Target, a bacterial multi-ubiquitin domain-containing protein (possibly a single domain of it): MTIVVNGREKTVTGKELSFAQLVALAFDTPPTGENIVFTITYRRGQGEKPEGSLVEGETVKIKKGMIFNVTATDKS

Starting nanobody binder, numbered sequentially along the chain: QVQLVESGGGLVQPRGSLRLSCAASGFTLYDYRVSWYRQAPGKEREMVSTIVPVVDETNYSDSVKGRFTISRDNAKNTVYLHMNSLKPEDTAVYYCNAWNSELNPWGQGTQVTVSS

Folding the sequences together gives this model.
């Protein structure tokens, strides 16, 4: 199925994605630094609450056309 | 324990081929962005190729496009770098790295030497 991560289409075969997988999917160049914090939000998700966020250690069920926004922030 | 181990390096003639392996233990490579880097003496480490987690998207530096191919075998928890049309300029220590939000391990490196 096709999802969108940071404005780019990704073709995935599973039904779930983890926080860690999404972070690694989102960045062509790994952000560097000791104080990097990742934030994930989504929209067009499944069910009655199609928008939300994902925290470290969580997974989310995906559907065709789901949109993810993955942000790296230096909290120094 | 988390570990990456590279293998398959060696001495090869120009225009020859090698296959490097990066085997992971203690974690599942499928969930990681896996990259090959190389470093020649007196030069900075440079990215060679990357395979994106979950999907089969790959990226290559301009210096290796068309000659090198990265692939993943999930059953063996291993990533490969297939190197063809090798040149003396490809001589370096090749390193494997896996990255996601949880871990950022590096291998010890494997030497590739292309002699003229």
């Amino acid at each position: 199925m096709t999802i969108v991560v940071n404005g780019r289409e990704k073709t995935v075969t599973g039904k779930e994605l983890s926080f860690a997988q999404l972070v690694a999917l989102a960045f062509d160049t790994p952000p560097t630094g000791e104080n990097i914090v990742f934030t994930i939000t989504y929209r067009r998700g499944q069910g009655e609450k199609p928008e939300g966020s994902l925290v470290e250690g969580e997974t989310v069920k995906i559907k065709k056309g789901m949109i993810f926004n993955v942000t790296a922030t230096d909290k120094s | 324990q988390v570990q990456l181990v590279e293998s398959g390096g060696g001495l090869v003639q120009p225009r020859g081929s090698l296959r490097l392996s990066c085997a992971a233990s203690g974690f599942t490579l499928y969930d990681y962005r896996v990259s090959w880097y190389r470093q020649a003496p007196g030069k900075e480490r440079e990215m060679v190729s990357t395979i994106v987690p979950v999907v089969d998207e790959t990226n290559y530096s301009d210096s290796v496009k068309g000659r090198f191919t990265i692939s993943r075998d999930n059953a063996k928890n291993t990533v490969y770098l297939h190197m063809n049309s090798l040149k003396p300029e490809d001589t370096a220590v090749y390193y494997c790295n896996a990255w996601n939000s949880e871990l950022n391990p590096w291998g010890q490196g494997t030497q590739v030497t292309v002699s003229s």

All structures and outcomes here are computed predictions, with no affinity measurements behind them.

## Step 1

The binder received R33I in CDR1 and S101E in CDR3. Arg33 had hydrogen-bonded to the backbone of target Ala24 and Phe27 and rested against Asp28. Ser101 had nestled against target Phe19, Val23 and Phe38 and hydrogen-bonded to Glu56.

The variant ranked far lower than the starting design, which remained the running best. No reliable complex was obtained. Isoleucine cannot make arginine's side-chain hydrogen bonds, and glutamate would bring a negative charge next to target Glu56, so either change could have been responsible.

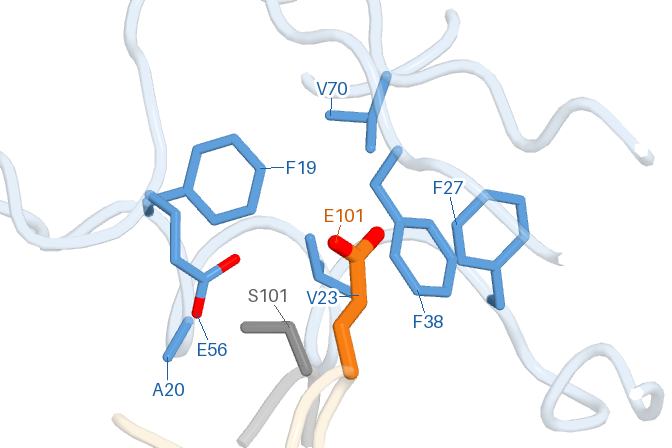
S101E, with the variant laid onto the earlier pose, showing the old side chain in gray, the new in orange and target residues including Phe19, Val23, Phe38 and Glu56 in blue. Each close-up shows one of several predicted models, with close polar atoms joined by dashes; only those that persist from model to model count as bonds in the text.

## Step 2

W99R and S101T were made together in CDR3. Binder Trp99 had covered a hydrophobic patch formed by target Val23, Ala24, Phe27, Pro30, Pro31 and Phe38, next to the Ser101 site.

Predicted binding was much weaker, and the binder could not be placed with confidence. A charged arginine probably suits this nonpolar patch poorly, although threonine's extra methyl group may also have crowded position 101.

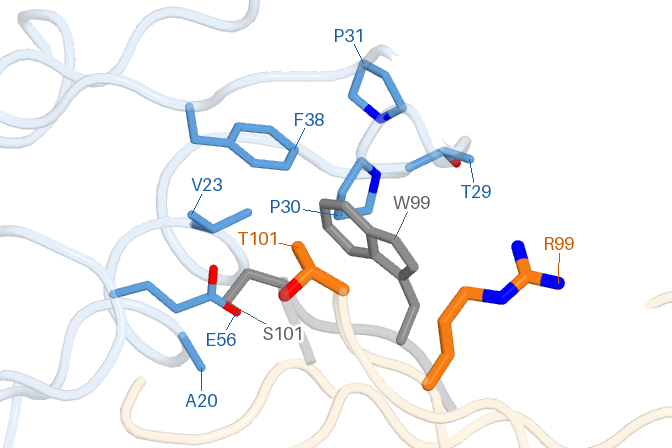
W99R and S101T near target Val23, Pro30, Pro31, Phe38 and Glu56.

## Step 3

This step combined Y30R in CDR1 with E102T in CDR3. Binder Tyr30 had only grazed target Thr13 and Gln21, while Glu102 lay against Ala20, close to the like charge of Glu56.

The pair scored below the running best. Arg30 made no lasting target contact, Thr102 just reached target Glu56, and binder Val54 gained contact with target Leu25. Removing a repulsive charge would be expected to help, so the cost may have come from losing the ring at position 30 or the contact with Ala20.

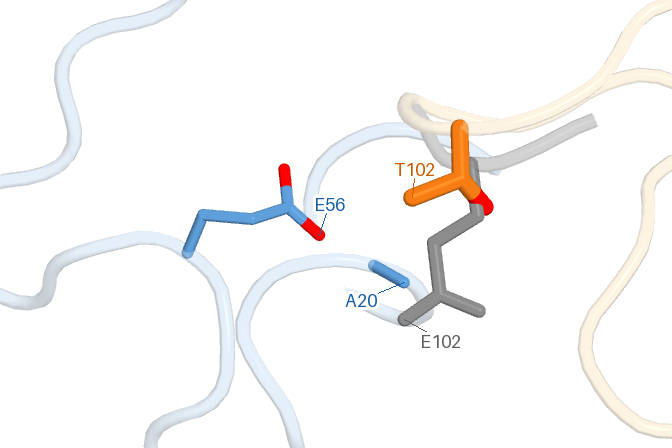
E102T beside target Ala20 and Glu56.

## Step 4

E57H in CDR2 accompanied S101I. Binder Glu57 had formed a salt bridge with Lys10 on a target strand, and Ser101 had its hydrogen bond to target Glu56.

The calculation strongly disfavored the combination and gave no dependable binding geometry. Histidine lacks the negative charge and isoleucine lacks the hydroxyl, so two separate polar anchors were presumably removed at once.

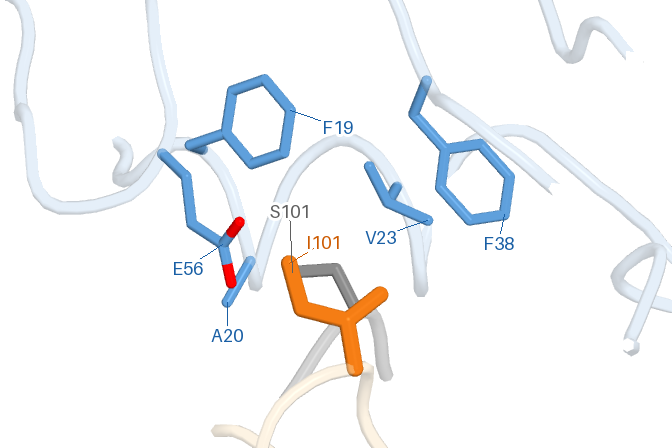
S101I among target Phe19, Val23, Phe38 and Glu56.

## Step 5

W99F and E102R altered the CDR3 tryptophan on the hydrophobic patch and the glutamate that lay against target Ala20, near Glu56.

This design ranked higher and became the running best, carrying both changes forward. Binder Phe99 reached the same target residues as tryptophan had, and Arg102 lightly touched target Ala20 and Glu56. The smaller ring was evidently enough to cover the patch, and reversing the charge probably relieved repulsion from Glu56, although no salt bridge appeared. The gain cannot be assigned to either change alone.

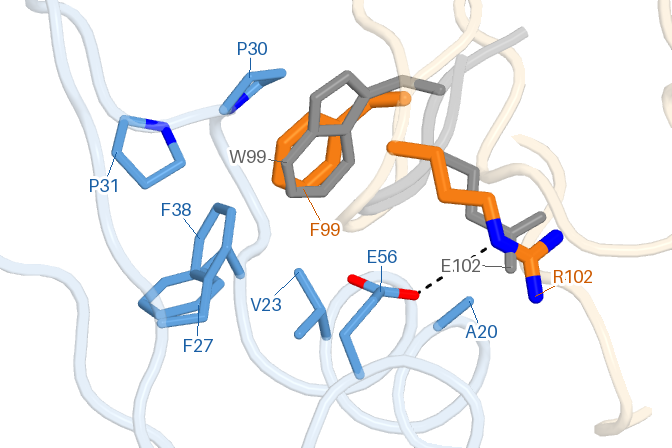
W99F and E102R with target Ala20, Val23, Phe27, Pro30, Phe38 and Glu56.

## Step 6

Y30T and F99L each replaced an aromatic binder residue. Tyr30 had brushed target Gln21, whereas Phe99 had spanned the hydrophobic patch.

Together they were predicted to be highly damaging. Leu99 retained only target Pro31, Thr30 had no persistent partner, and binder Arg33 traded its packing against target Asp28 for Ala24 and Phe27 while nearing Lys10. The lost coverage suggests that position 99 needs a broad, flat ring as well as hydrophobicity.

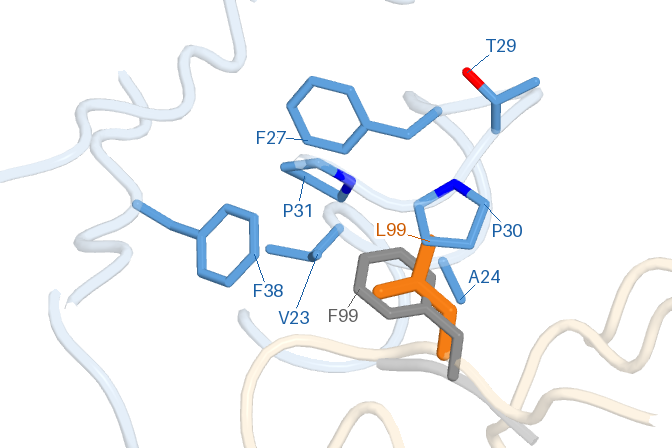
F99L at the target patch containing Val23, Phe27, Pro30, Pro31 and Phe38.

## Step 7

F99W returned tryptophan to the hydrophobic patch, and R102P replaced the binder arginine that had skimmed target Ala20 and Glu56.

The result scored far below the running best, with no trustworthy placement on the target. Because tryptophan had fitted in the starting design, proline is the likelier cause: it restricts the backbone and could have distorted CDR3.

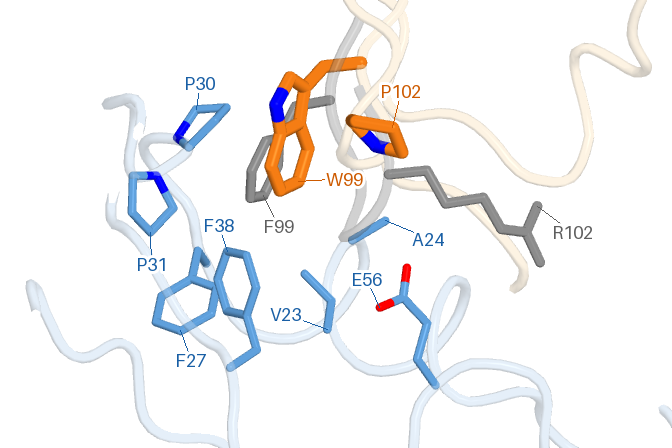
F99W and R102P with target Val23, Phe27, Pro30, Phe38 and Glu56.

## Step 8

N100L and S101R changed neighboring CDR3 residues. Asn100 had rested on Ala20 of the target helix, and Ser101 had sat between the hydrophobic patch and target Glu56.

The variant ranked much lower. In a shifted pose, Arg101 formed a salt bridge with target Glu56, touched Phe38 and hydrogen-bonded to the backbone of Gly33 and Ile36, while Leu100 only grazed Thr32. Binder Phe99, however, lost target Val23, Phe27 and Pro31. The new polar bonds apparently did not compensate for displacing this ring.

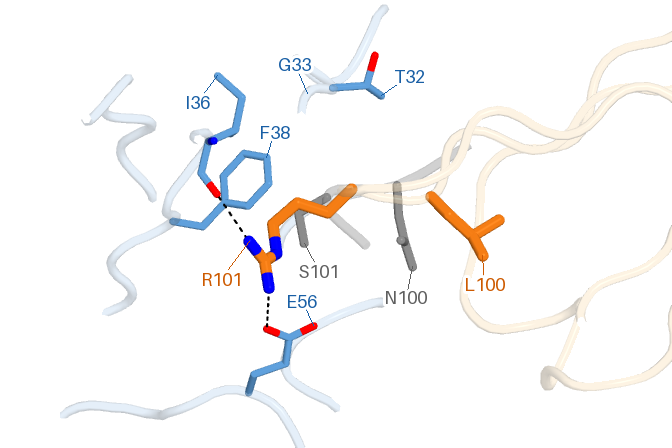
S101R and N100L, with the old binder laid onto the new pose, near target Thr32, Gly33, Ile36, Phe38 and Glu56.

## Step 9

D31T in CDR1 was paired with S101Y. Binder Asp31 had lain against and hydrogen-bonded to Gln21 of the target helix, and Ser101 still contacted target Phe19, Val23, Phe38 and Glu56.

Predicted binding was far weaker, and the arrangement of the complex was uncertain. Tyrosine retains a hydroxyl but may be too large for the serine's niche, and threonine may have been a poorer partner for Gln21.

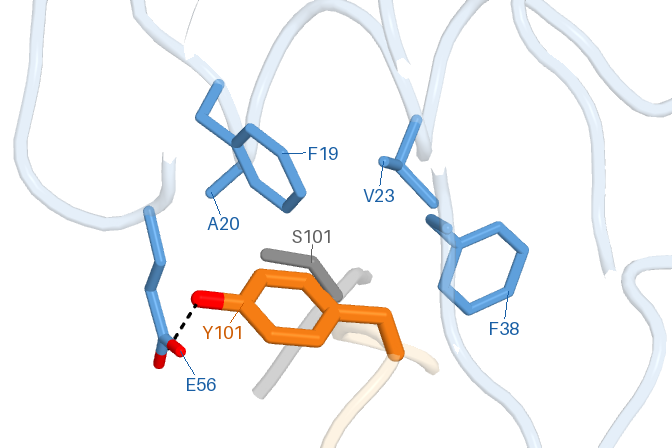
S101Y with target Phe19, Ala20, Val23, Phe38 and Glu56.

## Step 10

The next changes were V55Y in CDR2 and N104E in CDR3. Binder Val55 had contacted target Val12 and Leu25, and Asn104 had just reached Pro30.

The pair was heavily disfavored by the calculation. Tyr55 kept the valine's partners and added target Lys10 and Thr11, Glu104 still grazed Pro30, and binder Arg33 lost its packing against target Asp28. A wider footprint was therefore no guarantee of a higher rank, and the contacts do not readily explain so large a drop.

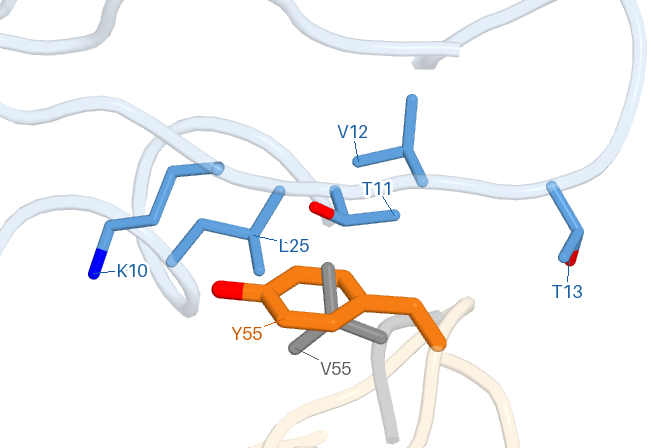
V55Y against target Lys10, Thr11, Val12 and Leu25.

## Step 11

Y30F in CDR1 was combined with P53I in CDR2. Binder Tyr30 had made glancing contact with target Gln21, and Pro53 had rested against Ala24.

The changes were predicted to be advantageous, and both joined W99F and E102R in the new running best. Phe30 still brushed target Gln21, while Ile53 had no stable target contact. Binder Arg33 and Asn104 gained packing against target Ala24 and Pro30, respectively, but Val54 lost Val12 and Leu17, and Val55 lost Leu25. These contacts offer no clear explanation, though replacing proline may have let CDR2 settle differently.

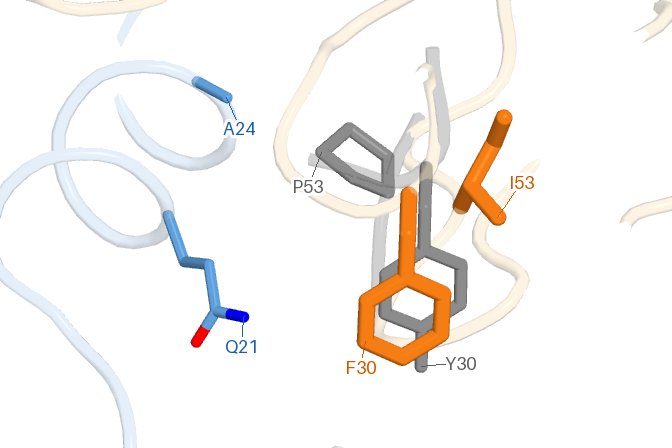
P53I and Y30F near target Gln21 and Ala24.

## Step 12

V54A shortened the CDR2 residue touching target Gln21, and F99W enlarged the ring lying on target Val23, Phe27, Pro30, Pro31 and Phe38.

This design ranked far below the running best. Yet Ala54 still touched target Gln21, and Trp99 kept the ring's partners and added Ala24. The contacts leave the loss unexplained. It is compatible with a preference for phenylalanine at position 99, for valine at position 54, or both.

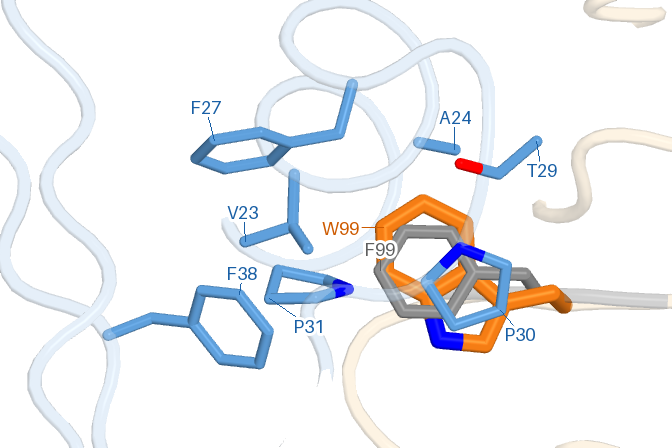
F99W over target Val23, Ala24, Phe27, Pro30, Pro31 and Phe38.

## Step 13

D31N and N100I changed two binder residues facing the target helix. Asp31 had hydrogen-bonded to target Gln21, and Asn100 had contacted Ala20.

The variant scored well below the running best, and no credible complex emerged. Asparagine can still form hydrogen bonds, so the branched, nonpolar isoleucine is a plausible cause, but the lost charge at position 31 cannot be excluded.

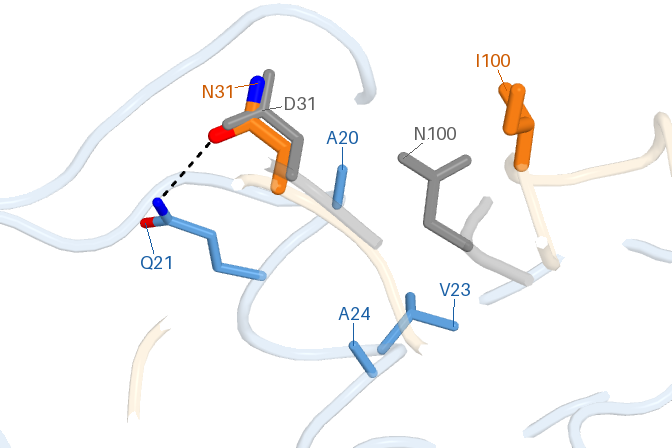
D31N and N100I along target Ala20, Gln21, Val23 and Ala24.

## Step 14

R33F was made with R102K. In the running best, binder Arg33 hydrogen-bonded to the backbone of target Ala24, Leu25 and Phe27 and formed a salt bridge with Asp28, but also lay near the positive Lys10. Arg102 rested against target Glu56.

The pair was predicted to be tolerated, ranking about the same, and was not carried forward. Phe33 lay against target Ala24, Asp28 and Pro30, and Lys102 contacted Ala20 and Glu56. Ring packing and relief of the repulsion from Lys10 may have offset the lost polar bonds, while lysine preserved the positive charge at position 102.

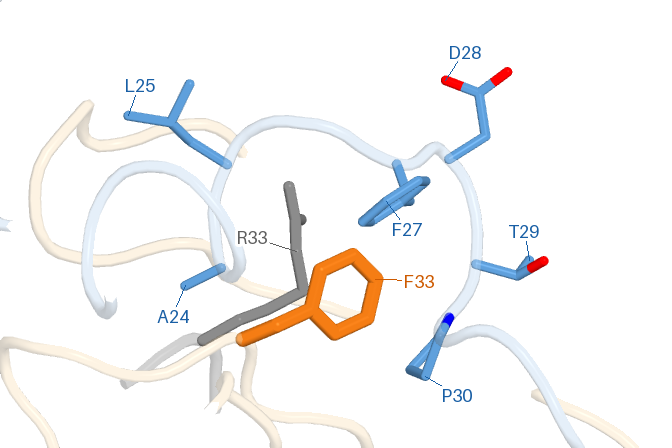
R33F beside target Ala24, Leu25, Phe27, Asp28 and Pro30.

## Step 15

N100W and R102K replaced the CDR3 residues that contacted target Ala20 and Glu56, respectively.

The calculation disfavored them by a wide margin and could not settle on a binding mode. Since R102K had been part of a tolerated pair, the bulk of tryptophan against the target helix was the more probable problem.

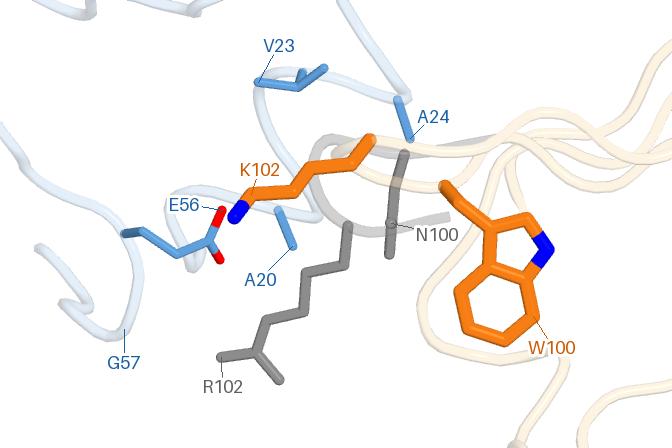
R102K and N100W, with the variant laid onto the earlier pose, near target Ala20, Val23, Ala24 and Glu56.

## Step 16

R102K was next combined with F99R, changing the binder's contact with target Glu56 and its ring on the hydrophobic patch.

Predicted binding was much weaker. Lys102 stayed against target Glu56, but Arg99 left Val23, Phe27 and Phe38, instead touching Pro30 and Thr32 and hydrogen-bonding to the Pro31 backbone. Binder Arg33 also lost its salt bridge to target Asp28. As in step 2, a charged side chain seemed a poor substitute for the ring.

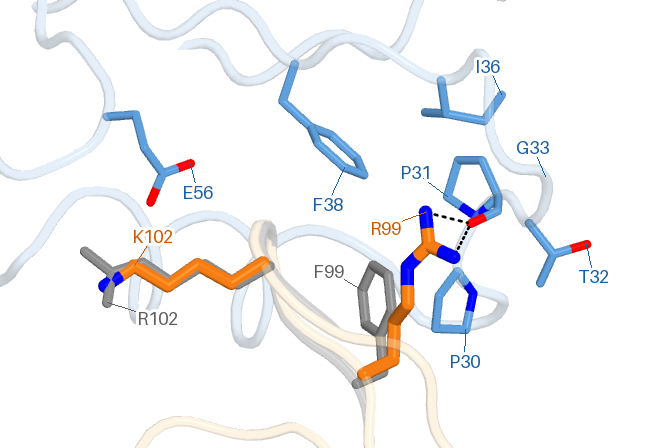
F99R and R102K with target Pro30, Pro31, Thr32, Phe38 and Glu56.

## Step 17

N97S and N100K replaced two CDR3 asparagines. Asn97 had made marginal contact with target Pro30, and Asn100 lay on Ala20.

The variant ranked far lower, and its position on the target was unresolved. Lysine, like leucine, isoleucine and tryptophan before it, is larger than asparagine, which suggests limited room at position 100 or a role for asparagine in shaping the loop. N97S may also have contributed.

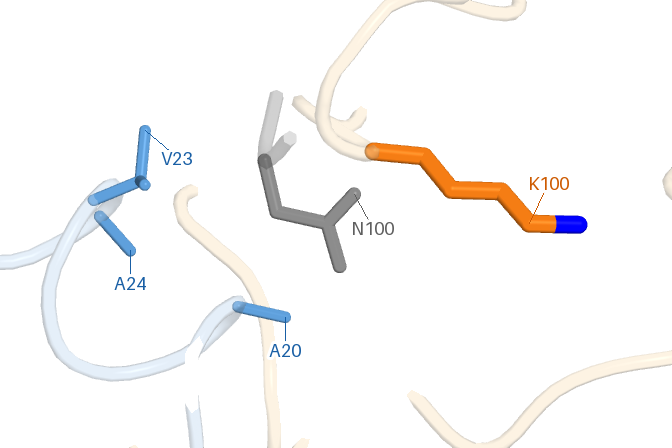
N100K next to target Ala20, Val23 and Ala24.

## Step 18

Y32W in CDR1 accompanied S101Y. Binder Tyr32 had lightly touched target Ala24, and Ser101 had contacted Phe19, Val23 and Phe38 while hydrogen-bonding to Glu56.

These changes were predicted to be severely damaging. Tyr101 kept the serine's partners, including the hydrogen bond, and added target Ala20, but Trp32 found no consistent contact. Binder Arg33 lost its packing against target Ala24 and its bond to the Leu25 backbone. Accommodating the larger rings may have disturbed the surrounding fit.

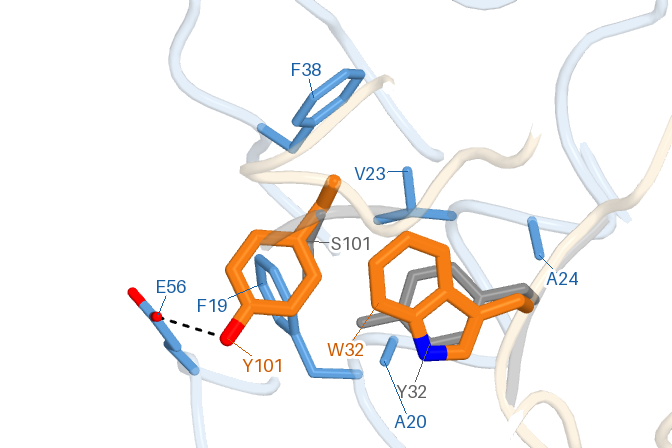
S101Y and Y32W with target Phe19, Ala20, Val23, Ala24, Phe38 and Glu56.

## Step 19

Y32I and R33N changed adjacent CDR1 residues. Tyr32 had grazed target Ala24, and Arg33 had bonded to the target backbone at Ala24, Leu25 and Phe27 and to the charge of Asp28.

The design scored far below the running best. Asn33 hydrogen-bonded to the backbone of target Ala24, Phe27 and Asp28 but made no salt bridge, and Ile32 had no lasting contact. Binder Asp31 lost its bond to target Gln21, while Val52 and Val55 lost Leu25 and Val12, respectively. Asparagine offered neither arginine's charge nor phenylalanine's broad surface, and removing Tyr32 may have reshaped CDR1.

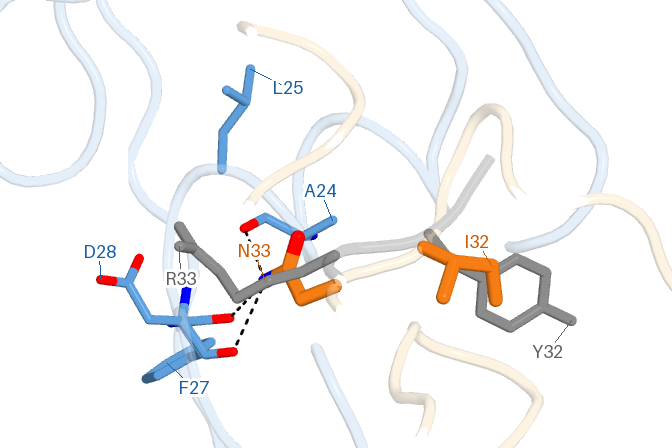
R33N and Y32I near target Ala24, Leu25, Phe27 and Asp28.

## Final design and the target's preferences

The best design overall came from step 11 and carried Y30F, P53I, W99F and E102R. It ranked far higher than the starting design, and its interface was predicted with confidence.

Final sequence: QVQLVESGGGLVQPRGSLRLSCAASGFTLFDYRVSWYRQAPGKEREMVSTIVIVVDETNYSDSVKGRFTISRDNAKNTVYLHMNSLKPEDTAVYYCNAFNSRLNPWGQGTQVTVSS

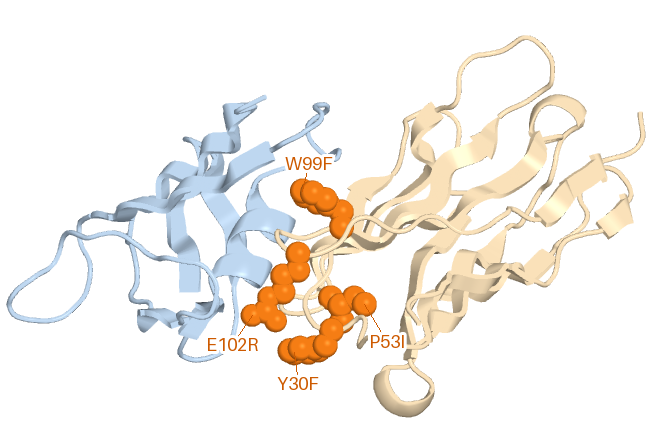
The whole final complex, with the target in pale blue, the binder in pale orange and side chains that differ from the start as orange spheres.

Because changes always came in pairs, preferences at single positions remain inferences. The predictions favored an aromatic ring at binder position 99, phenylalanine in the best design, covering target Val23, Phe27, Pro30, Pro31 and Phe38. Beside it they favored compact polar residues: Asn100 on target Ala20, and Ser101 against Phe19, Val23 and Phe38 with a hydrogen bond to Glu56. A positive residue at binder position 102 suited the neighborhood of that glutamate.

Binder position 33 was served by arginine bonding to the target backbone and Asp28, or comparably by phenylalanine when paired with R102K. The interface was completed by binder Asp31 and Val54 at target Gln21, Val52 at Leu25, Val55 at Val12, Asn104 at Pro30 and the salt bridge from Glu57 to Lys10. Binder Phe30 and Ile53 were favored together despite little direct contact.

The calculations argued against leucine or arginine at binder position 99, larger residues at 100 or 101, proline at 102 and the tested replacements of Tyr32. They also gave no support to adding contacts at the cost of the ring's seat on the hydrophobic patch.